The binder covers a helical surface of the Speriolin C-terminal domain-containing protein from Latimeria chalumnae, where leucine, isoleucine and tyrosine side chains lie among arginines, lysines and other polar groups.

The target sequence is: MLSTCSSGKDPRQQSEERIVGEIAFQLDRRILSWVFFDLIRLYGFTVSNIPQKIVQTSTNPLSGKVDESRRADMTRRYLHIMERLTRLGYHPKIHPTFSEYIVNTYGILRQRPELGSKDLLNYNDPYYLRRMIIAIVPTNYLKDCLLLLNCLQHLAKDDGKPLLIW

The starting design is a helical minibinder of 88 residues: NALIELLSSLYEQVEENDDKEVIENILDSVIILMEKYSDKVDSKEFRKLLSKLEKLKKDKDKIDNEEFKEKLIKIFKKVIKFFERIDK

The predicted pose of the binder on its target:
């Protein structure tokens, strides 16, 4: 008779935990892409530092001149998306930091699922993702994690893209 | 009780929100939470409440947004009261 010889966390369990972090990461990337719509690289950008990055990316580094039209446009986009998410219960002073905590705690996916795989289908299924969150996240964090997923669903419906983008 | 606090918070989100998709997402969360606790709670009232939530989900596209929200609020209150009673 084999005693159970499972090696602690298996790769499937580790991938499932990373899905929780991926949801928070993808929400943040969608917010950033909306605000900084014409930038290709957003390395070092977080939802927490959007106001600072609006100033930084609208200021000519050599002259110090501010492109006022560009700054106004990014600011308008930031306020607009925050207004949309706030109607869902998102709090701009709380949830950016919470999202960073979730990403740090659970990690993010290391590689995209294979095209046509069951994982690719499941990761685009909001009900599956909700079950994953409820199964993995401690009860005291569930309200806010479920809210992050609700926000991601809202933005994905609006932009017409899958919930998780690789 | 952490579950009751969670359910109360989700209930407040339903009350404060008119977006049907968000309310549907919260309905899904409540169903999943109740399914998670089904092994610990075996009663006719529990199964009846879960069945009502599942029926509301099945019927979501057959009723308007206001009726959907009103029905969810009514059932959700009973779910919270149920868990409050068994917590005592």
């Amino acid at each position: 008779m084999l005693s159970t010889c499972s090696s602690g966390k298996d790769p499937r369990q580790q991938s499932e935990e990373r899905i929780v972090g991926e949801i928070a990461f993808q929400l943040d990337r969608r917010i950033l892409s909306w605000v900084f719509f014409d930038l290709i690289r957003l390395y070092g950008f977080t939802v927490s530092n959007i106001p600072q990055k609006i100033v930084q990316t609208s200021t000519n580094p050599l002259s110090g001149k501010v492109d006022e039209s560009r700054r106004a446009d990014m600011t308008r986009r930031y306020l607009h998306i925050m207004e949309r998410l706030t109607r869902l219960g998102y709090h701009p002073k709380i949830h950016p930091t919470f999202s960073e905590y979730i990403v740090n705690t659970y990690g993010i996916l290391r590689q995209r699922p294979e095209l046509g795989s069951k994982d690719l289908l499941n990761y685009n299924d909001p009900y599956y993702l909700r079950r994953m969150i409820i199964a993995i996240v401690p009860t005291n964090y569930l309200k806010d994690c479920l809210l992050l997923l609700n926000c991601l669903q809202h933005l994905a419906k609006d932009d017409g893209k899958p919930l998780l983008i690789w | 009780n952490a579950l009751i606090e969670l359910l109360s918070s989700l209930y407040e989100q339903v009350e404060e929100n008119d977006d049907k998709e968000v309310i549907e997402n919260i309905l899904d969360s409540v169903i999943i939470l109740m399914e998670k606790y089904s092994d610990k709670v075996d009663s006719k009232e529990f199964r009846k409440l879960l069945s009502k939530l599942e029926k509301l989900k099945k019927d979501k596209d057959k009723i308007d947004n206001e009726e959907f929200k009103e029905k969810l609020i009514k059932i959700f209150k009973k779910v919270i009261k149920f868990f409050e009673r068994i917590d005592k």

Each candidate makes one edit to the binder and is compared with the baseline, the best design so far. Every gain, loss or lack of change described here is a computational estimate, as is every structure, and none has been measured.

The first candidate carries S29->M in helix 2, where the serine only grazes target R130, I134 and L146. With this edit introduced, predicted affinity falls sharply. The binder adopts a different pose, with the methionine against target P51, T75, Y78 and L79, which suggests that the long side chain is poorly accommodated at the original site.

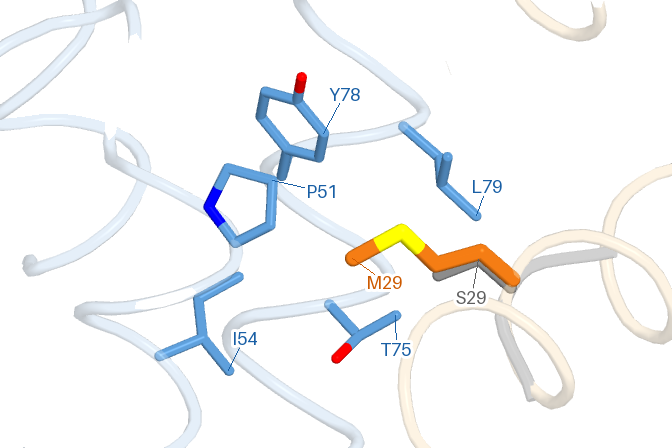
S29->M near target P51, I54, T75, Y78 and L79, with the old binder laid onto the new pose, the old side chain gray, the new one orange and target residues blue. Each close-up shows one of several predicted models, with close polar atoms joined by dashes; some don't hold up in repeat predictions, and the text doesn't count them.

E24->Y replaces a helix 2 glutamate that has no stable contact with the target. The change is predicted to hurt binding badly. The tyrosine finds no partner either, and binder N17 loses its hydrogen bond to the backbone of target R87, so the cost may be indirect.

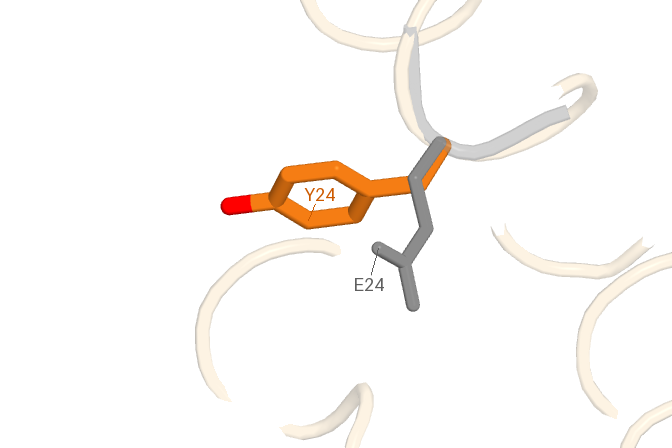
E24->Y, with no target residue close enough to be drawn.

Binder I32, also in helix 2, rests against target Y127, R130, R131 and I134. In terms of modelled binding, I32->E is a large step backward from the baseline. The binder can no longer be placed with confidence. Despite the nearby arginines, a carboxylate probably cannot substitute for nonpolar packing against their stems and the neighbouring tyrosine and isoleucine.

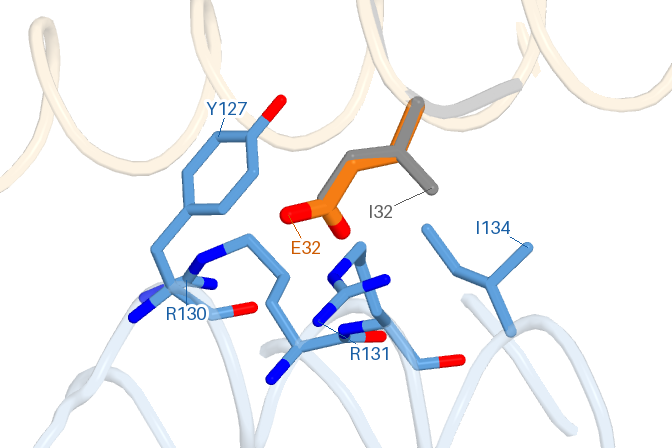
I32->E laid onto the earlier pose, with target Y127, R130, R131 and I134.

D28->L removes a charge from helix 2 at a position that leans on target Y127. With the leucine in place, computed affinity drops steeply. The new side chain touches both Y127 and R130, and binder S29 gains a hydrogen bond to target R130. These added contacts do not explain the loss, although removing an acid beside an arginine may contribute.

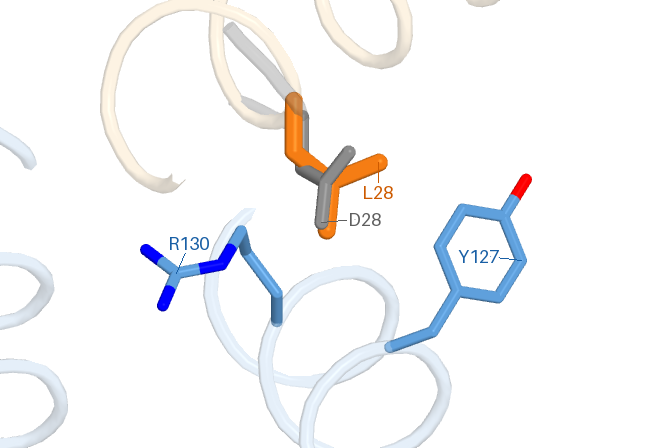
D28->L beside target Y127 and R130.

In helix 3, K57->L replaces a lysine that just brushes target Y127. The edit is expected to hurt binding. The leucine makes no lasting contact, while target R130 gains packing and a salt bridge with binder D28 and a hydrogen bond with binder S29. The contacts leave the decline unexplained.

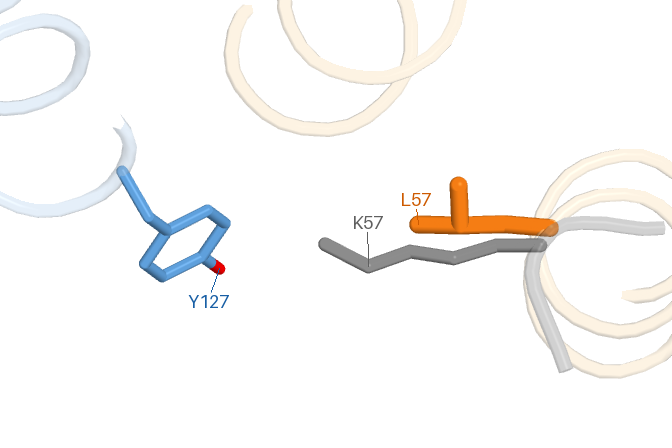
K57->L with target Y127.

N25->Q lengthens a helix 2 amide that hydrogen-bonds to target R130, N150 and Q153 and lies against the first two. For predicted binding, this is a major setback. No reliable pose emerges. Since the amide is retained, the likely difficulty is reach, with an extra methylene pushing it out of register with its partners.

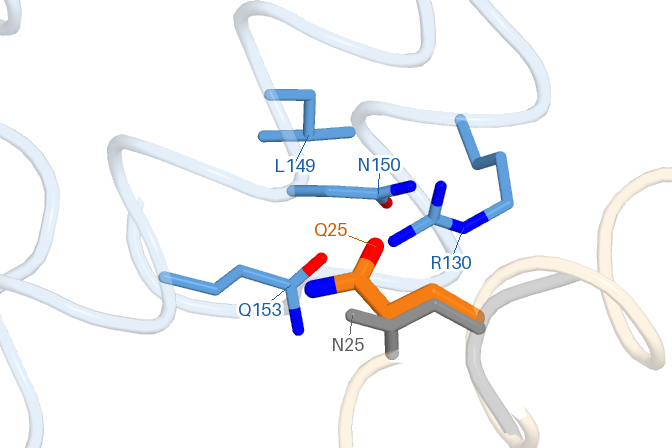
N25->Q laid onto the earlier pose, with target R130, L149, N150 and Q153.

L6->H alters the helix 1 leucine that nestles among target T139, L142 and K143. With histidine introduced, modelled affinity falls a long way. The binder's placement becomes uncertain, plausibly because a flat, polar ring fits poorly where a branched hydrocarbon sits in the baseline.

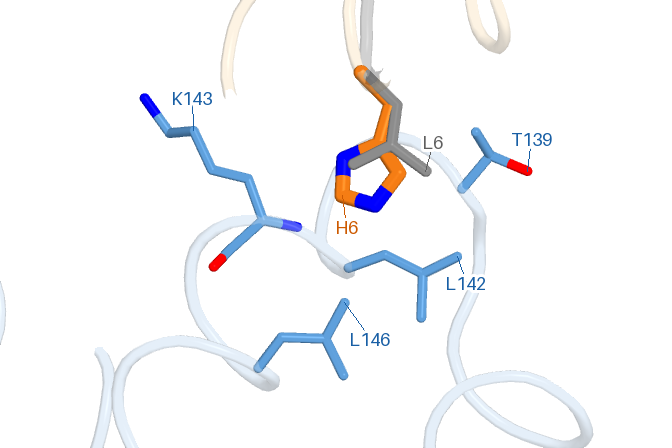
L6->H laid onto the earlier pose, with target T139, L142, K143 and L146.

Y37->L exchanges a helix 2 tyrosine that has no persistent target contact. The change is neutral for predicted binding and is not kept. The leucine is equally unengaged, and a hydrogen bond from binder S29 to target R130 appears without evident benefit.

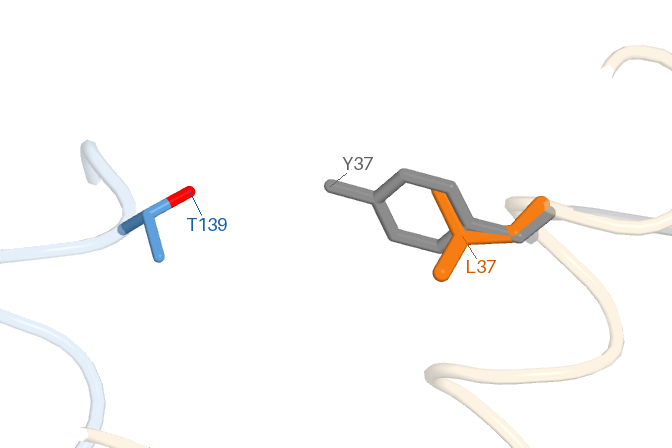
Y37->L with target T139.

Binder E21, in helix 2, forms a salt bridge with target K157. In terms of computed binding, E21->N leaves the design far behind the baseline. The asparagine hydrogen-bonds to K157 and lies against it, and binder S29 again bonds to target R130. A neutral amide apparently does not make up for the lost charge pair.

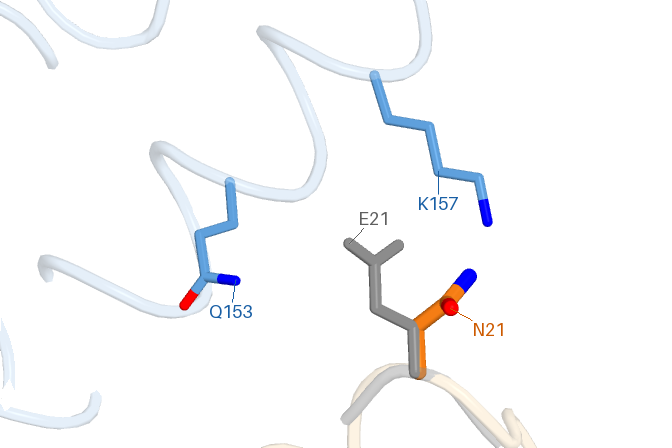
E21->N near target Q153 and K157.

L6->N puts a small amide in place of the leucine that contacts target T139, L142 and K143. With this edit, expected affinity declines greatly. The asparagine hydrogen-bonds to the T139 backbone and still meets T139 and L142, but no longer packs against K143. Together with the histidine result, this points to a need for nonpolar bulk.

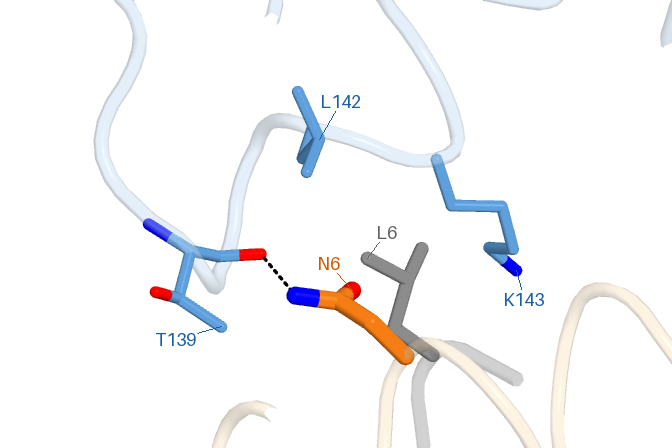
L6->N among target T139, L142 and K143.

S9->G removes the side chain of a helix 1 serine that lies against target K143. The change is predicted to help binding, and this candidate becomes the baseline. The glycine makes only glancing contact with K143. It may relieve crowding or avoid burying a hydroxyl, although the contacts alone do not establish a cause.

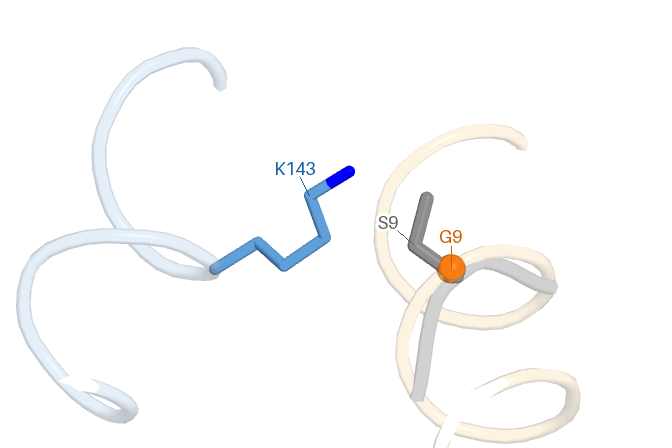
S9->G beside target K143.

On this new baseline, D19->E extends a loop aspartate with no settled target contact. In terms of modelled binding, it is neither a gain nor a loss, and the aspartate stays. The glutamate skims target L88 and H154, presumably too lightly to matter.

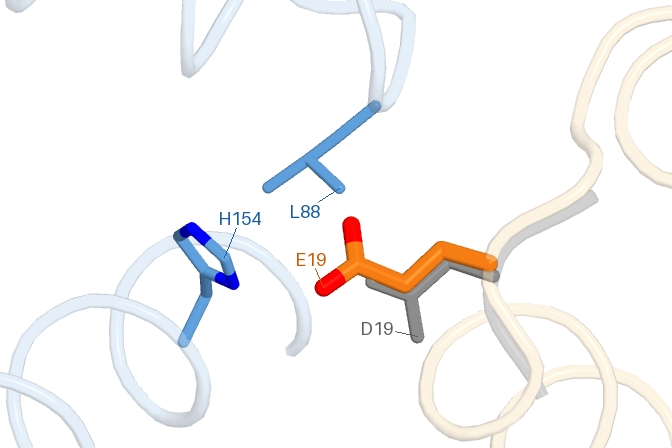
D19->E near target L88 and H154.

S29->D places an acid at the helix 2 serine that lightly touches target R130, I134 and L146. With aspartate introduced, predicted affinity rises, and the edit joins S9->G in the baseline. D29 forms a salt bridge with R130 and packs against R130 and L146, while binder D19 settles onto target L88. Unlike methionine, a short acid seems to fit the available space while complementing the arginine's charge.

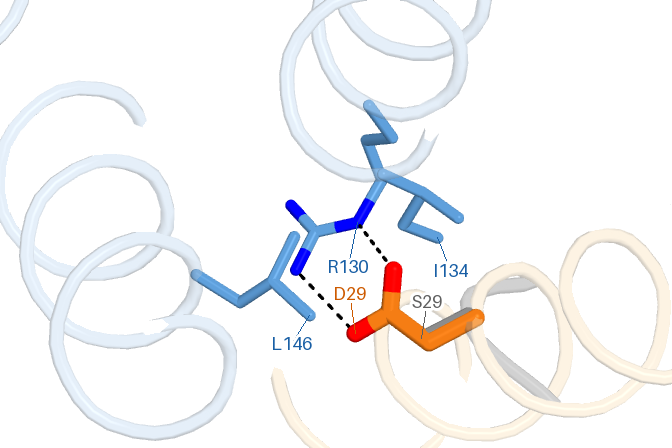
S29->D with target R130, I134 and L146.

N25->F substitutes a ring for the asparagine, which now rests on target R130 and hydrogen-bonds to N150 and Q153. The change hurts computed binding. The phenylalanine lies against N150 and Q153 without those bonds. Binder E21 gains packing and a hydrogen bond with target H154, but binder D19 and D29 lose their packing against target L88 and R130, respectively. As with glutamine, a larger residue seems unable to reproduce the asparagine's fit.

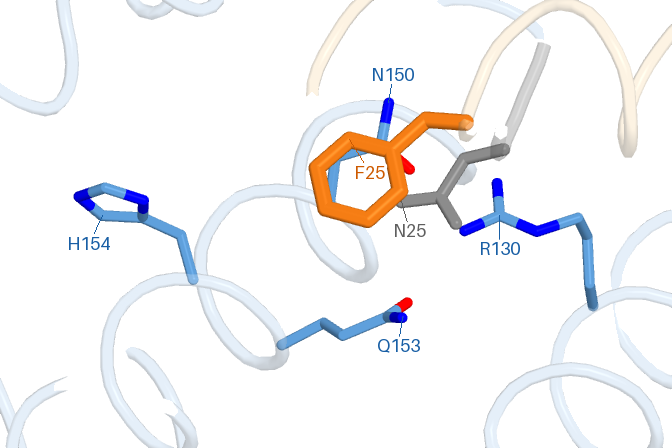
N25->F with target R130, N150, Q153 and H154.

I32->L swaps the isoleucine seated on target Y127, R130, R131 and I134 for its isomer. In terms of predicted binding, this is a large retreat from the baseline. The leucine touches the same residues, so the contacts offer no explanation. The precise shape of the beta-branched isoleucine may matter as well as its hydrophobicity.

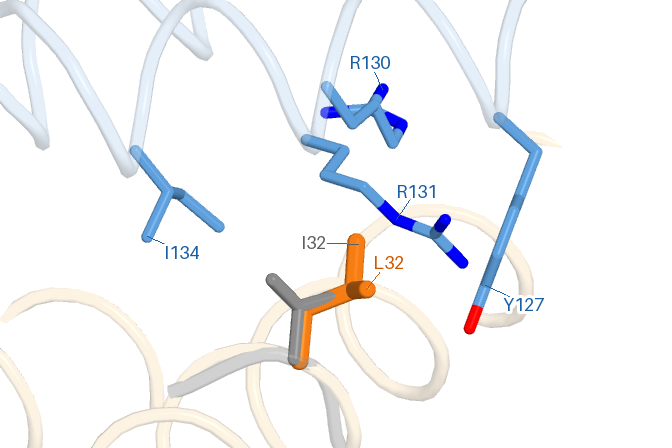
I32->L against target Y127, R130, R131 and I134.

L3->E adds a charge to helix 1 at a leucine that scarcely reaches target T139. With glutamate introduced, estimated affinity holds steady, and the baseline is unchanged. The contact remains marginal, consistent with a tolerant position at the rim of the interface.

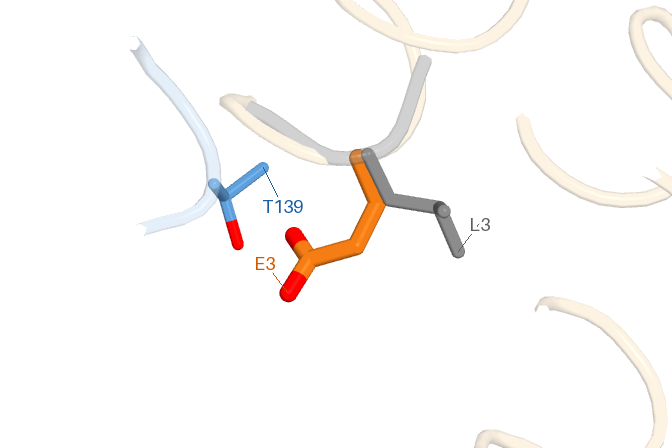
L3->E near target T139.

D61->G removes a helix 3 aspartate that does not consistently meet the target. The change is neutral for modelled binding and is not carried forward. The glycine likewise has no steady partner, which probably accounts for the result.

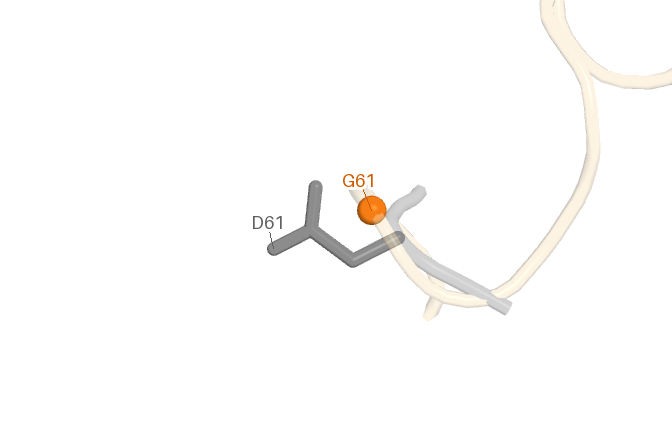
D61->G, with no target residue near enough to be drawn.

Binder Q13, in helix 1, makes faint contact with target K143 and L147. In terms of expected binding, Q13->F is a step backward from the baseline. The ring packs against target L88 and G89 instead, and accommodating it there may disturb the neighbouring fit.

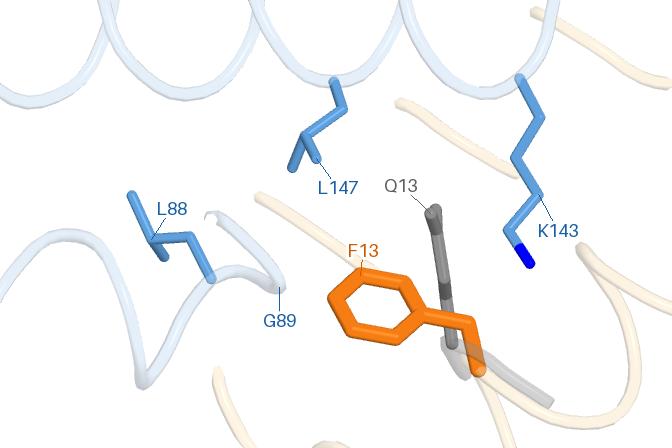
Q13->F with target L88, G89, K143 and L147.

The best design overall combines S9->G and S29->D. It has a confidently modelled interface and is predicted to bind better than the starting design.

Its sequence is: NALIELLSGLYEQVEENDDKEVIENILDDVIILMEKYSDKVDSKEFRKLLSKLEKLKKDKDKIDNEEFKEKLIKIFKKVIKFFERIDK

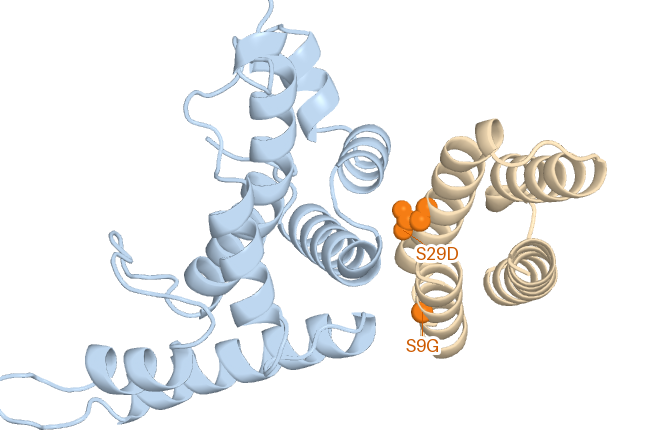
The final complex, with the target pale blue, the binder pale orange and the side chains that differ from the start as orange spheres.

The predictions favor a binder whose helix 2 closely matches the surface around target R130. This means isoleucine at position 32 against target Y127, R130, R131 and I134, asparagine at 25 bonding to target N150 and Q153, and aspartate at 29 pairing with R130. Acids are also preferred over the replacements tried at 28 and 21, although the salt bridge from binder E21 to target K157 is not among the final design's steady contacts. On helix 1, the preference is for leucine at 6, against target T139, L142 and K143, and for glycine over serine at 9. Binder A2, N17, V22, L33 and K36 also contact the target but remain untested, while positions 3, 19, 37 and 61 each tolerate the one edit tried.

The same predictions argue against polar residues at position 6, larger ones at 25, a long nonpolar chain at 29, and either a charge or even the isomeric leucine at 32. They also disfavor phenylalanine at 13, tyrosine at 24 and leucine at 57. On this surface, additional contacts are an unreliable guide, and modelled binding appears to depend more on side chains of the appropriate length, shape and charge.